The surface this nanobody covers is built from short stretches of helix and their adjoining loops, with leucines and aromatic rings set among small polar residues. It belongs to a helix-turn-helix domain-containing protein from Negativibacillus massiliensis.

Target sequence, possibly one domain of the protein: MYGRRLRELRISLGYTQKQLADSLGISAESVSMYELGKRRPQKEIQQRINHLFCVTDQYFSQETEKDRVEELMMEIKRRI

Starting nanobody (VHH): DVQLQASGGGSVQAGGSLRLSCVASQNISDSNIMGWYRQVPGSQRERVALIHSSRIIYAGSVEGRFTISRDNAKNSIYLQMNNLKPEDSAVYYCRALFGREYWGQGTQVTVSS

This is the structural model for those sequences.
Amino acid sequence: MYGRRLRELRISLGYTQKQLADSLGISAESVSMYELGKRRPQKEIQQRINHLFCVTDQYFSQETEKDRVEELMMEIKRRI
Amino acid sequence: DVQLQASGGGSVQAGGSLRLSCVASQNISDSNIMGWYRQVPGSQRERVALIHSSRIIYAGSVEGRFTISRDNAKNSIYLQMNNLKPEDSAVYYCRALFGREYWGQGTQVTVSS
């Protein structure tokens, strides 16, 4: 999920939502909406994020331990 | 695929110093996000230090004692650890973003009182 990965990246790098927003030329409210998954950023903003952090779209699709735990929980729920 | 090789760990007495090194298998630049994390068994990894362009961030518990630096010509970052304490004992990992996230294998630091 893009929003969760963006939030994790921002926090791990010590950016506040405002600091990230300033670097991207957007509002802190927009960053919050993207991170909560309430709105997906347009491709231009996604590319600015990629440039700022030296990542590609692959970073945001890369499976994390959190993704794996969520999948396991869904599997357990389905068997019960 | 990017490899990160961490080294420089070891055993020291409290008050001592160590310097960790992390060498990347590809060229690095100031725009690459790189840093040091540490983990004790049973705990999550915690951020110790991070460098991105002119932005440097330290964990509060190490500020003033640890210094992160980058040498792009050697494809490396370093962590100078001074005035080491027993609570600094952990496995130290380097992390870098080169399109995606990469982690080194870790280097053990043990501080005895």
């Amino acid at each position: 999920m893009y929003g969760r990965r963006l939030r994790e990246l921002r926090i791990s790098l010590g950016y506040t939502q405002k600091q990230l927003a300033d670097s991207l030329g957007i509002s802190a409210e927009s960053v919050s909406m993207y991170e909560l998954g309430k709105r997906r950023p347009q491709k231009e903003i996604q590319q600015r994020i990629n440039h700022l952090f030296c990542v590609t779209d692959q970073y945001f699709s890369q499976e994390t331990e959190k993704d794996r735990v969520e999948e396991l929980m869904m599997e357990i729920k389905r068997r019960i | 695929d990017v490899q990160l090789q961490a080294s420089g760990g070891g055993s020291v007495q409290a008050g001592g110093s160590l310097r960790l090194s992390c060498v990347a298998s590809q060229n690095i630049s100031d725009s690459n996000i790189m840093g040091w994390y540490r983990q004790v068994p049973g705990s999550q990894r915690e951020r110790v230090a991070l460098i991105h362009s002119s932005r440097i961030i330290y964990a509060g518990s190490v500020e003033g004692r640890f210094t992160i630096s980058r040498d792009n010509a050697k494809n490396s970052i370093y962590l100078q650890m001074n005035n080491l304490k027993p609570e600094d004992s952990a496995v130290y990992y380097c992390r870098a973003l080169f399109g995606r996230e990469y982690w080194g294998q870790g280097t053990q630091v043990t501080v005895s009182s």

On the target, the patch takes in Leu9, Ile11 to Tyr15, Leu52 to Thr56, Gln58, Tyr59 and Gln62. Numbering runs sequentially along each chain, with no antibody scheme. Every structure here, and every gain, loss or tie, is computed rather than measured. Each design makes one change to the incumbent, the best design so far, and is compared with it.

Problem: What does G99F, in the binder's CDR3, do to the starting design?

Solution: It is expected to hurt. Neither version has a reliable placement on the target, so contacts cannot explain why. Glycine allows backbone shapes that phenylalanine disfavors, which may matter in this loop. Gly99 stays.

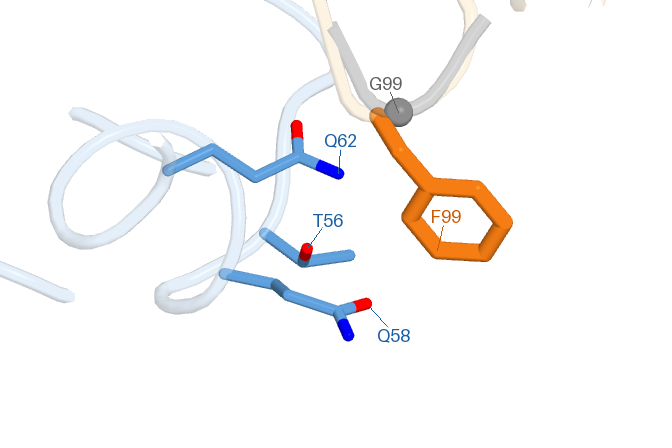
G99F near target Thr56, Gln58 and Gln62, with the old binder laid onto the new pose, the old side chain gray, the new one orange and target residues blue. These views use one predicted model apiece and draw its polar contacts as dashes; a bond that most other predictions lack is treated as absent in the text.

Problem: How does I57L, in CDR2, fare?

Solution: Computed binding is about level. The change moves a branch within a hydrophobic side chain of the same size, and the binder's placement remains uncertain. Ile57 is kept.

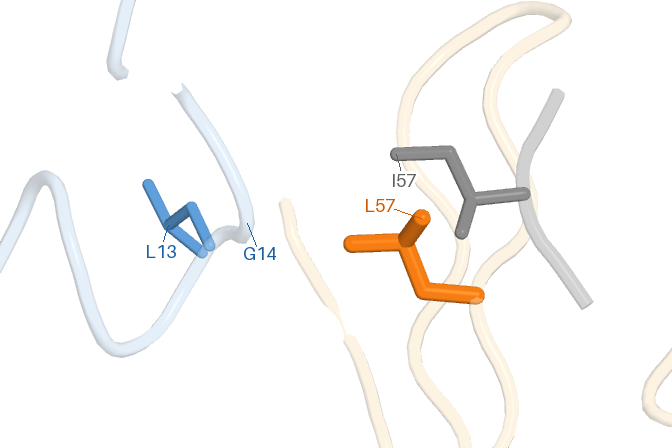
I57L beside target Leu13 and Gly14.

Problem: What happens with G99W in CDR3?

Solution: This design is less likely to bind, by the model, and is dropped. Again there are no trustworthy contacts to read. Both aromatic replacements are unfavorable, suggesting that the position needs glycine's smallness or flexibility.

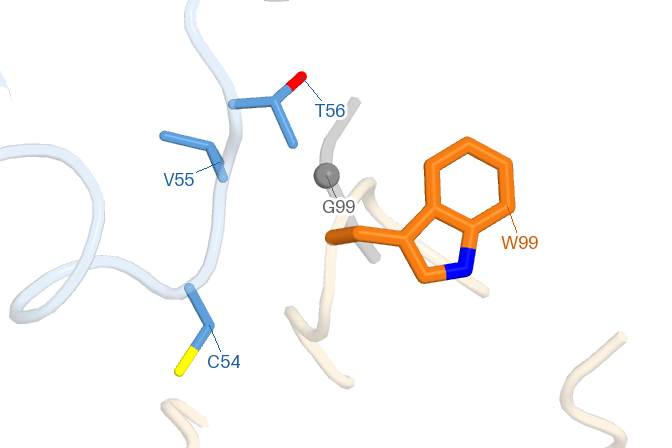
G99W with target Cys54, Val55 and Thr56.

Problem: What is the effect of R100L, also in CDR3?

Solution: It is computed to be favorable, and this design becomes the incumbent. The previously unsettled binder now takes a definite position, with its Leu100 against target Gln58 and Tyr59. Leucine plausibly suits the tyrosine ring and the glutamine's carbon stem better than a charged, flexible arginine does.

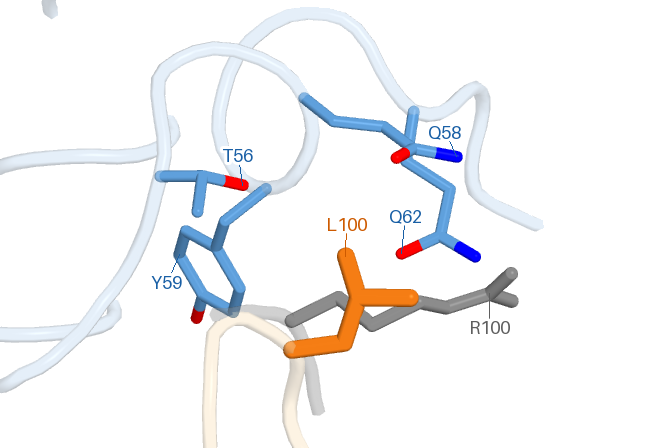
R100L with target Thr56, Gln58, Tyr59 and Gln62.

Problem: Where does F98S, trading a CDR3 ring for a small polar group, lead?

Solution: Computed binding goes up sharply, and Ser98 is carried forward. Old and new residues alike only graze target Cys54, so the differences lie elsewhere. Binder Ile33 and His52 now pack against that cysteine, and binder Leu97 reaches target Leu9. Meanwhile, binder His52 leaves target Leu52, and binder Arg47 loses a hydrogen bond to the target's Ser12 backbone. Removing the ring may let the loops seat better.

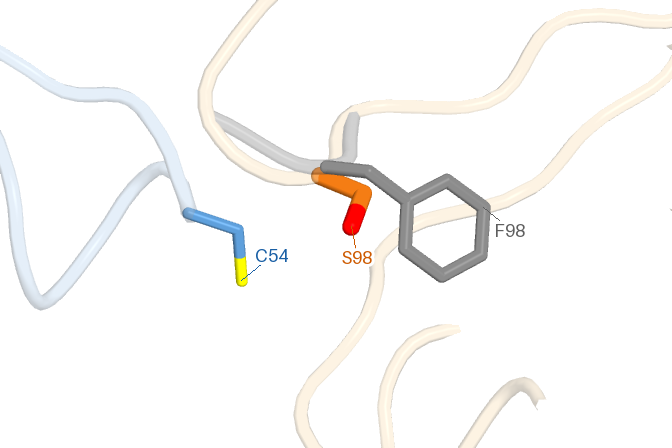
F98S next to target Cys54.

Problem: What follows from I33V, which shortens a CDR1 side chain by one carbon?

Solution: It is expected to hurt badly, so Ile33 stays. The isoleucine rests against target Leu13, Phe53 and Cys54, whereas valine keeps only Leu13. Binder His52 shifts from target Cys54 to Leu52, packing there and hydrogen-bonding to its backbone, and binder Arg47 regains its bond to target Ser12. These additions apparently cannot replace the lost hydrophobic fit.

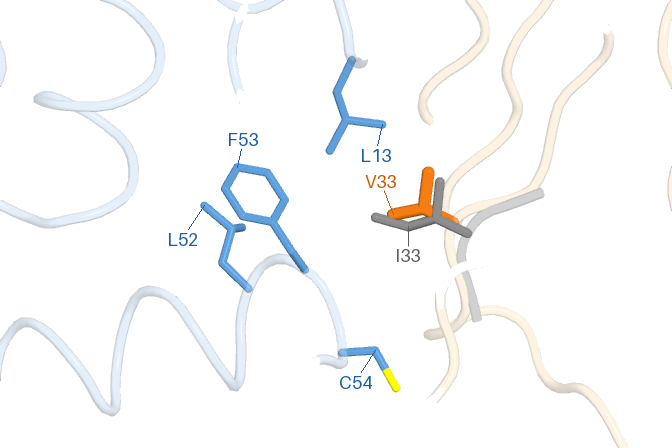
I33V among target Leu13, Leu52, Phe53 and Cys54.

Problem: How does the binder respond to S54D in CDR2?

Solution: The change is computed to be roughly neutral and is not adopted. Neither serine nor aspartate makes lasting contact with the target, which probably leaves the new charge with little to do.

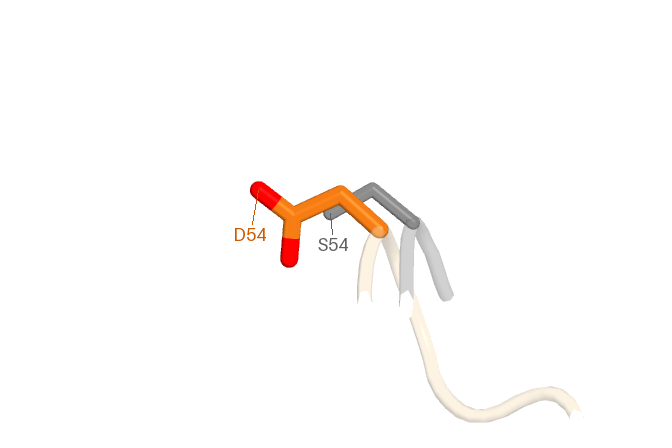
S54D, with no target residue close enough to draw.

Problem: What does L100R, restoring the original CDR3 residue, do alongside Ser98?

Solution: Computed binding falls steeply, and Leu100 is retained. Its packing against target Gln58 and Tyr59 gives way to arginine's faint contact with target Cys54 and Gln62. Binder His52 and Leu97 also lose target Cys54 and Leu9 respectively, although binder Ile57 gains target Gly14. The leucine seems to steady the interface beyond its own neighbors.

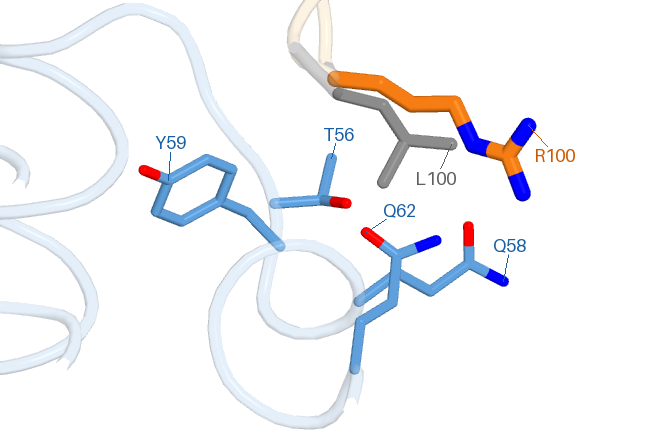
L100R with target Thr56, Gln58, Tyr59 and Gln62.

Problem: What comes of L50V, a shorter side chain in CDR2?

Solution: The design is more likely to bind, by the model, and takes over as incumbent. Binder Leu50 packs against target Leu13, while valine only brushes target Ser12 and Leu13. The binder's framework, however, gains packing: Tyr37 meets target Ser12, and Arg47 lies against target Leu13 and Gly14, giving up a hydrogen bond to the target's Ile11 backbone. A smaller residue may give these neighbors room to settle.

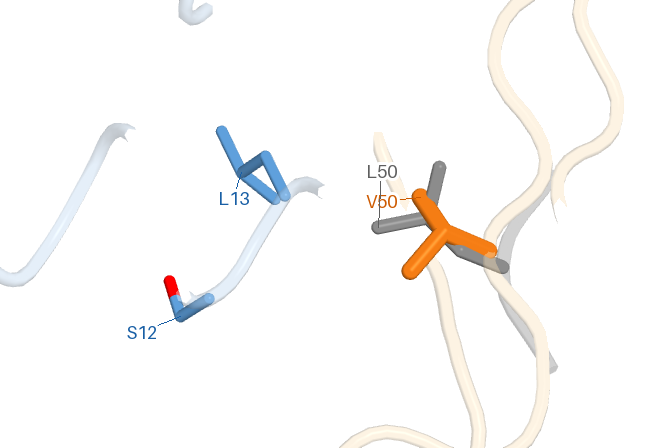
L50V beside target Ser12 and Leu13.

Problem: With Val50 in the binder, how does L100R fare?

Solution: It is computed to be unfavorable, so Leu100 remains. Arginine again gives up the packing on target Gln58 and Tyr59 and merely skims target Cys54 and Gln62. No other contacts shift this time, which supports a local preference for leucine.

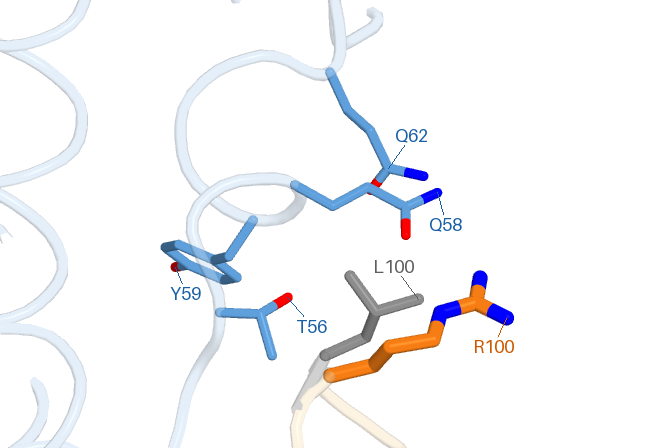
L100R near target Thr56, Gln58, Tyr59 and Gln62.

Problem: And what does I33V, in CDR1, do to this incumbent?

Solution: Computed binding goes down, and the change is rejected. Valine holds target Leu13 and Phe53 but misses Cys54. Binder His52 again moves from target Cys54 to Leu52, and binder Arg55 loses its hydrogen bonds to the backbone of target Leu13 and Gly14, while binder Ile57 picks up that glycine. In both settings, isoleucine's extra carbon appears to help span the patch.

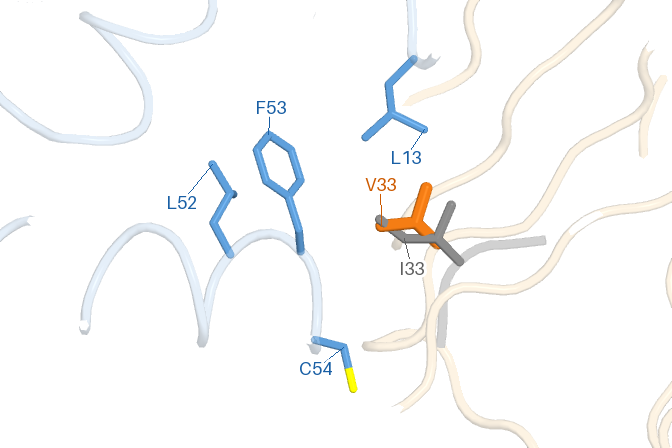
I33V with target Leu13, Leu52, Phe53 and Cys54.

Problem: What is the effect of S31F, which puts a ring into CDR1?

Solution: It is expected to make little difference, and Ser31 stays. Phenylalanine, like serine, makes only glancing contact with target Cys54, so its added surface seems to go unused.

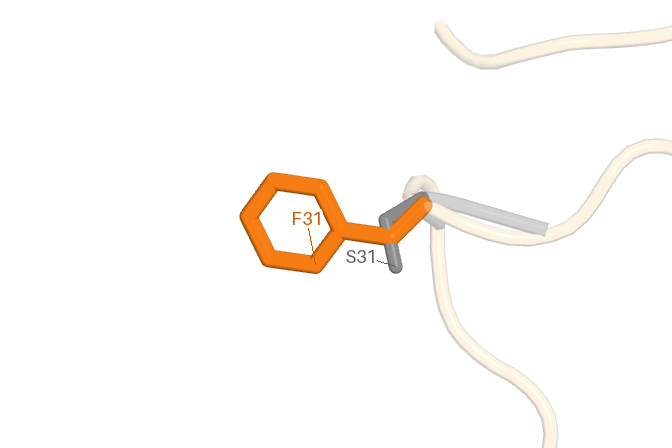
S31F, with no target residue near enough to be shown.

Problem: How does L97P, in CDR3, turn out?

Solution: This design is far less likely to bind, by the model, and is discarded. Binder Leu97 nestles against target Leu9, Leu13 and Val55, but with proline the binder can no longer be placed reliably. Proline shortens the hydrophobic reach, restricts the backbone and removes its amide hydrogen; any of these could contribute.

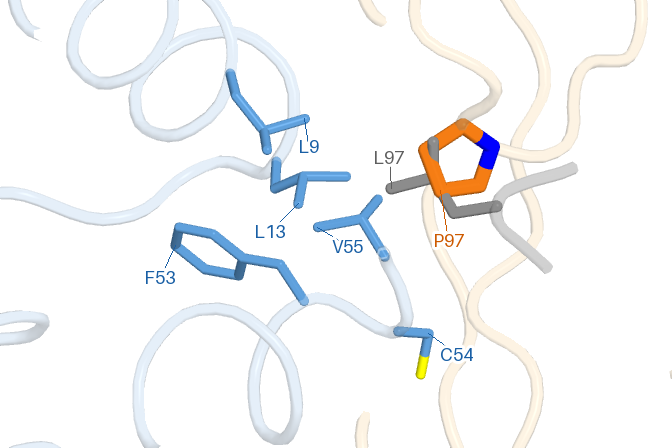
L97P laid onto the earlier design's pose, with target Leu9, Leu13, Phe53, Cys54 and Val55.

Problem: What about L97M at the same position?

Solution: Computed binding is essentially unchanged, and Leu97 is kept. Leucine's packing on target Leu9, Leu13 and Val55 becomes light contact with those residues and with target Phe53, Cys54 and Tyr59. Binder Arg47 also gains a hydrogen bond to the target's Ile11 backbone. A flexible hydrophobic chain appears to be an adequate substitute.

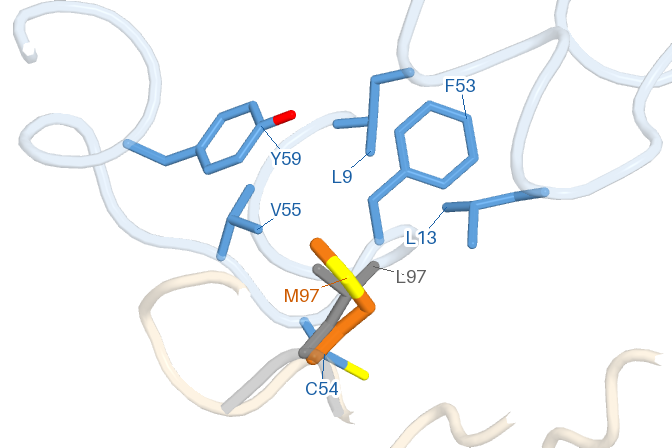
L97M among target Leu9, Leu13, Phe53, Cys54, Val55 and Tyr59.

Problem: What does N32S do in CDR1?

Solution: It is expected neither to help nor to hurt, so the incumbent stands. Both polar residues scarcely reach target Cys54. Binder Arg47 exchanges packing on target Leu13 for a hydrogen bond to the target's Ile11 backbone, apparently an even trade.

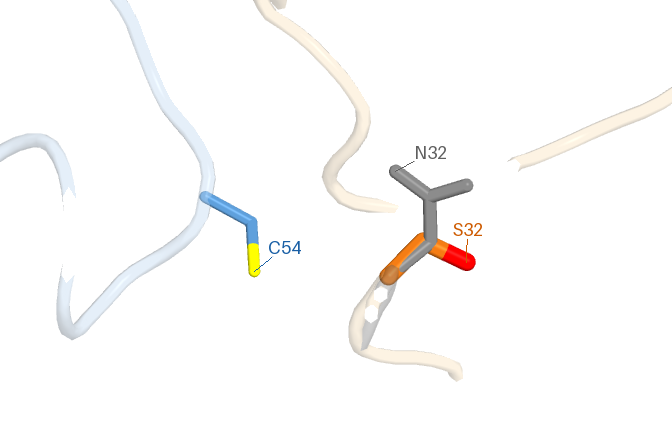
N32S beside target Cys54.

Problem: How does S31I, also in CDR1, compare with the incumbent?

Solution: It is about as likely to bind, by the model, and is not taken up. Serine's slight contact with target Cys54 disappears, and isoleucine finds no steady partner. Binder His52 leaves that cysteine to pack on target Tyr15, hydrogen-bonding to it and to the target's Leu52 backbone. Binder Arg55 loses its bond to target Leu13, and binder Leu97 loses target Val55. These shifts seem to cancel.

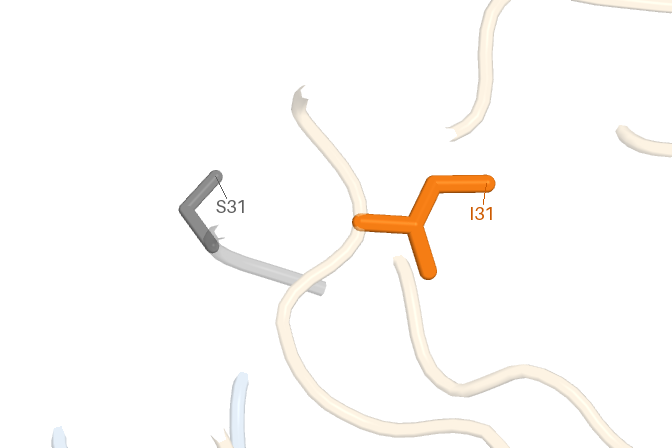
S31I, with the old binder laid onto the new pose and no target residue close enough to draw.

The best design overall is L50V+F98S+R100L. It has a confidently predicted interface and is far more likely to bind than the starting nanobody, by the model.

Final sequence: DVQLQASGGGSVQAGGSLRLSCVASQNISDSNIMGWYRQVPGSQRERVAVIHSSRIIYAGSVEGRFTISRDNAKNSIYLQMNNLKPEDSAVYYCRALSGLEYWGQGTQVTVSS

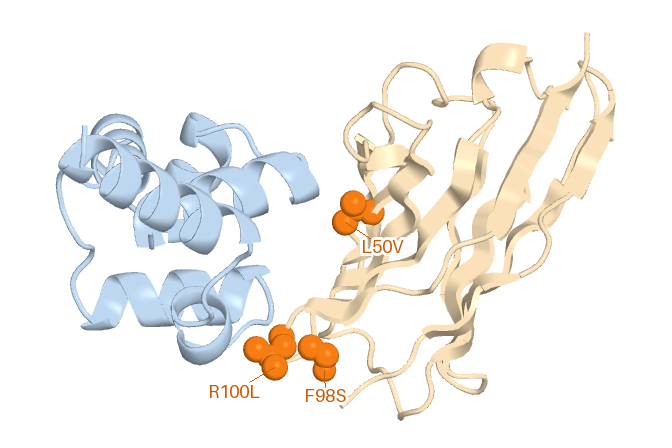
The whole final complex, target pale blue and binder pale orange, with the side chains of L50V+F98S+R100L as orange spheres.

The predictions favor a binder that covers this target's hydrophobic patch with well-fitted nonpolar side chains. Binder position 33 prefers isoleucine to span target Leu13, Phe53 and Cys54. Position 97 takes leucine or methionine facing target Leu9, Leu13 and Val55, and position 100 prefers leucine against target Gln58 and Tyr59. Smaller residues are favored at binder positions 50 and 98, probably because they let their neighbors pack.

Hydrogen bonds accompany this packing in the final model. The backbone of binder Gly99 bonds to target Cys54 and Thr56, and binder Tyr37 and Arg95 bond to target Ser12. Binder Arg55 bonds to the backbone of target Leu13 and Gly14 while resting on target Tyr15. Further packing comes from binder Arg47 on target Leu13 and Gly14, binder His52 on target Cys54, and binder Glu101 on target Tyr59. Of these binder positions only 99 is varied, so the preferences of the others remain untested.

The changes tried at binder positions 31, 32, 54 and 57 offer little computed benefit. What the predictions advise against in the binder is valine at 33, proline at 97, phenylalanine at 98, a large aromatic in place of Gly99, and arginine at 100.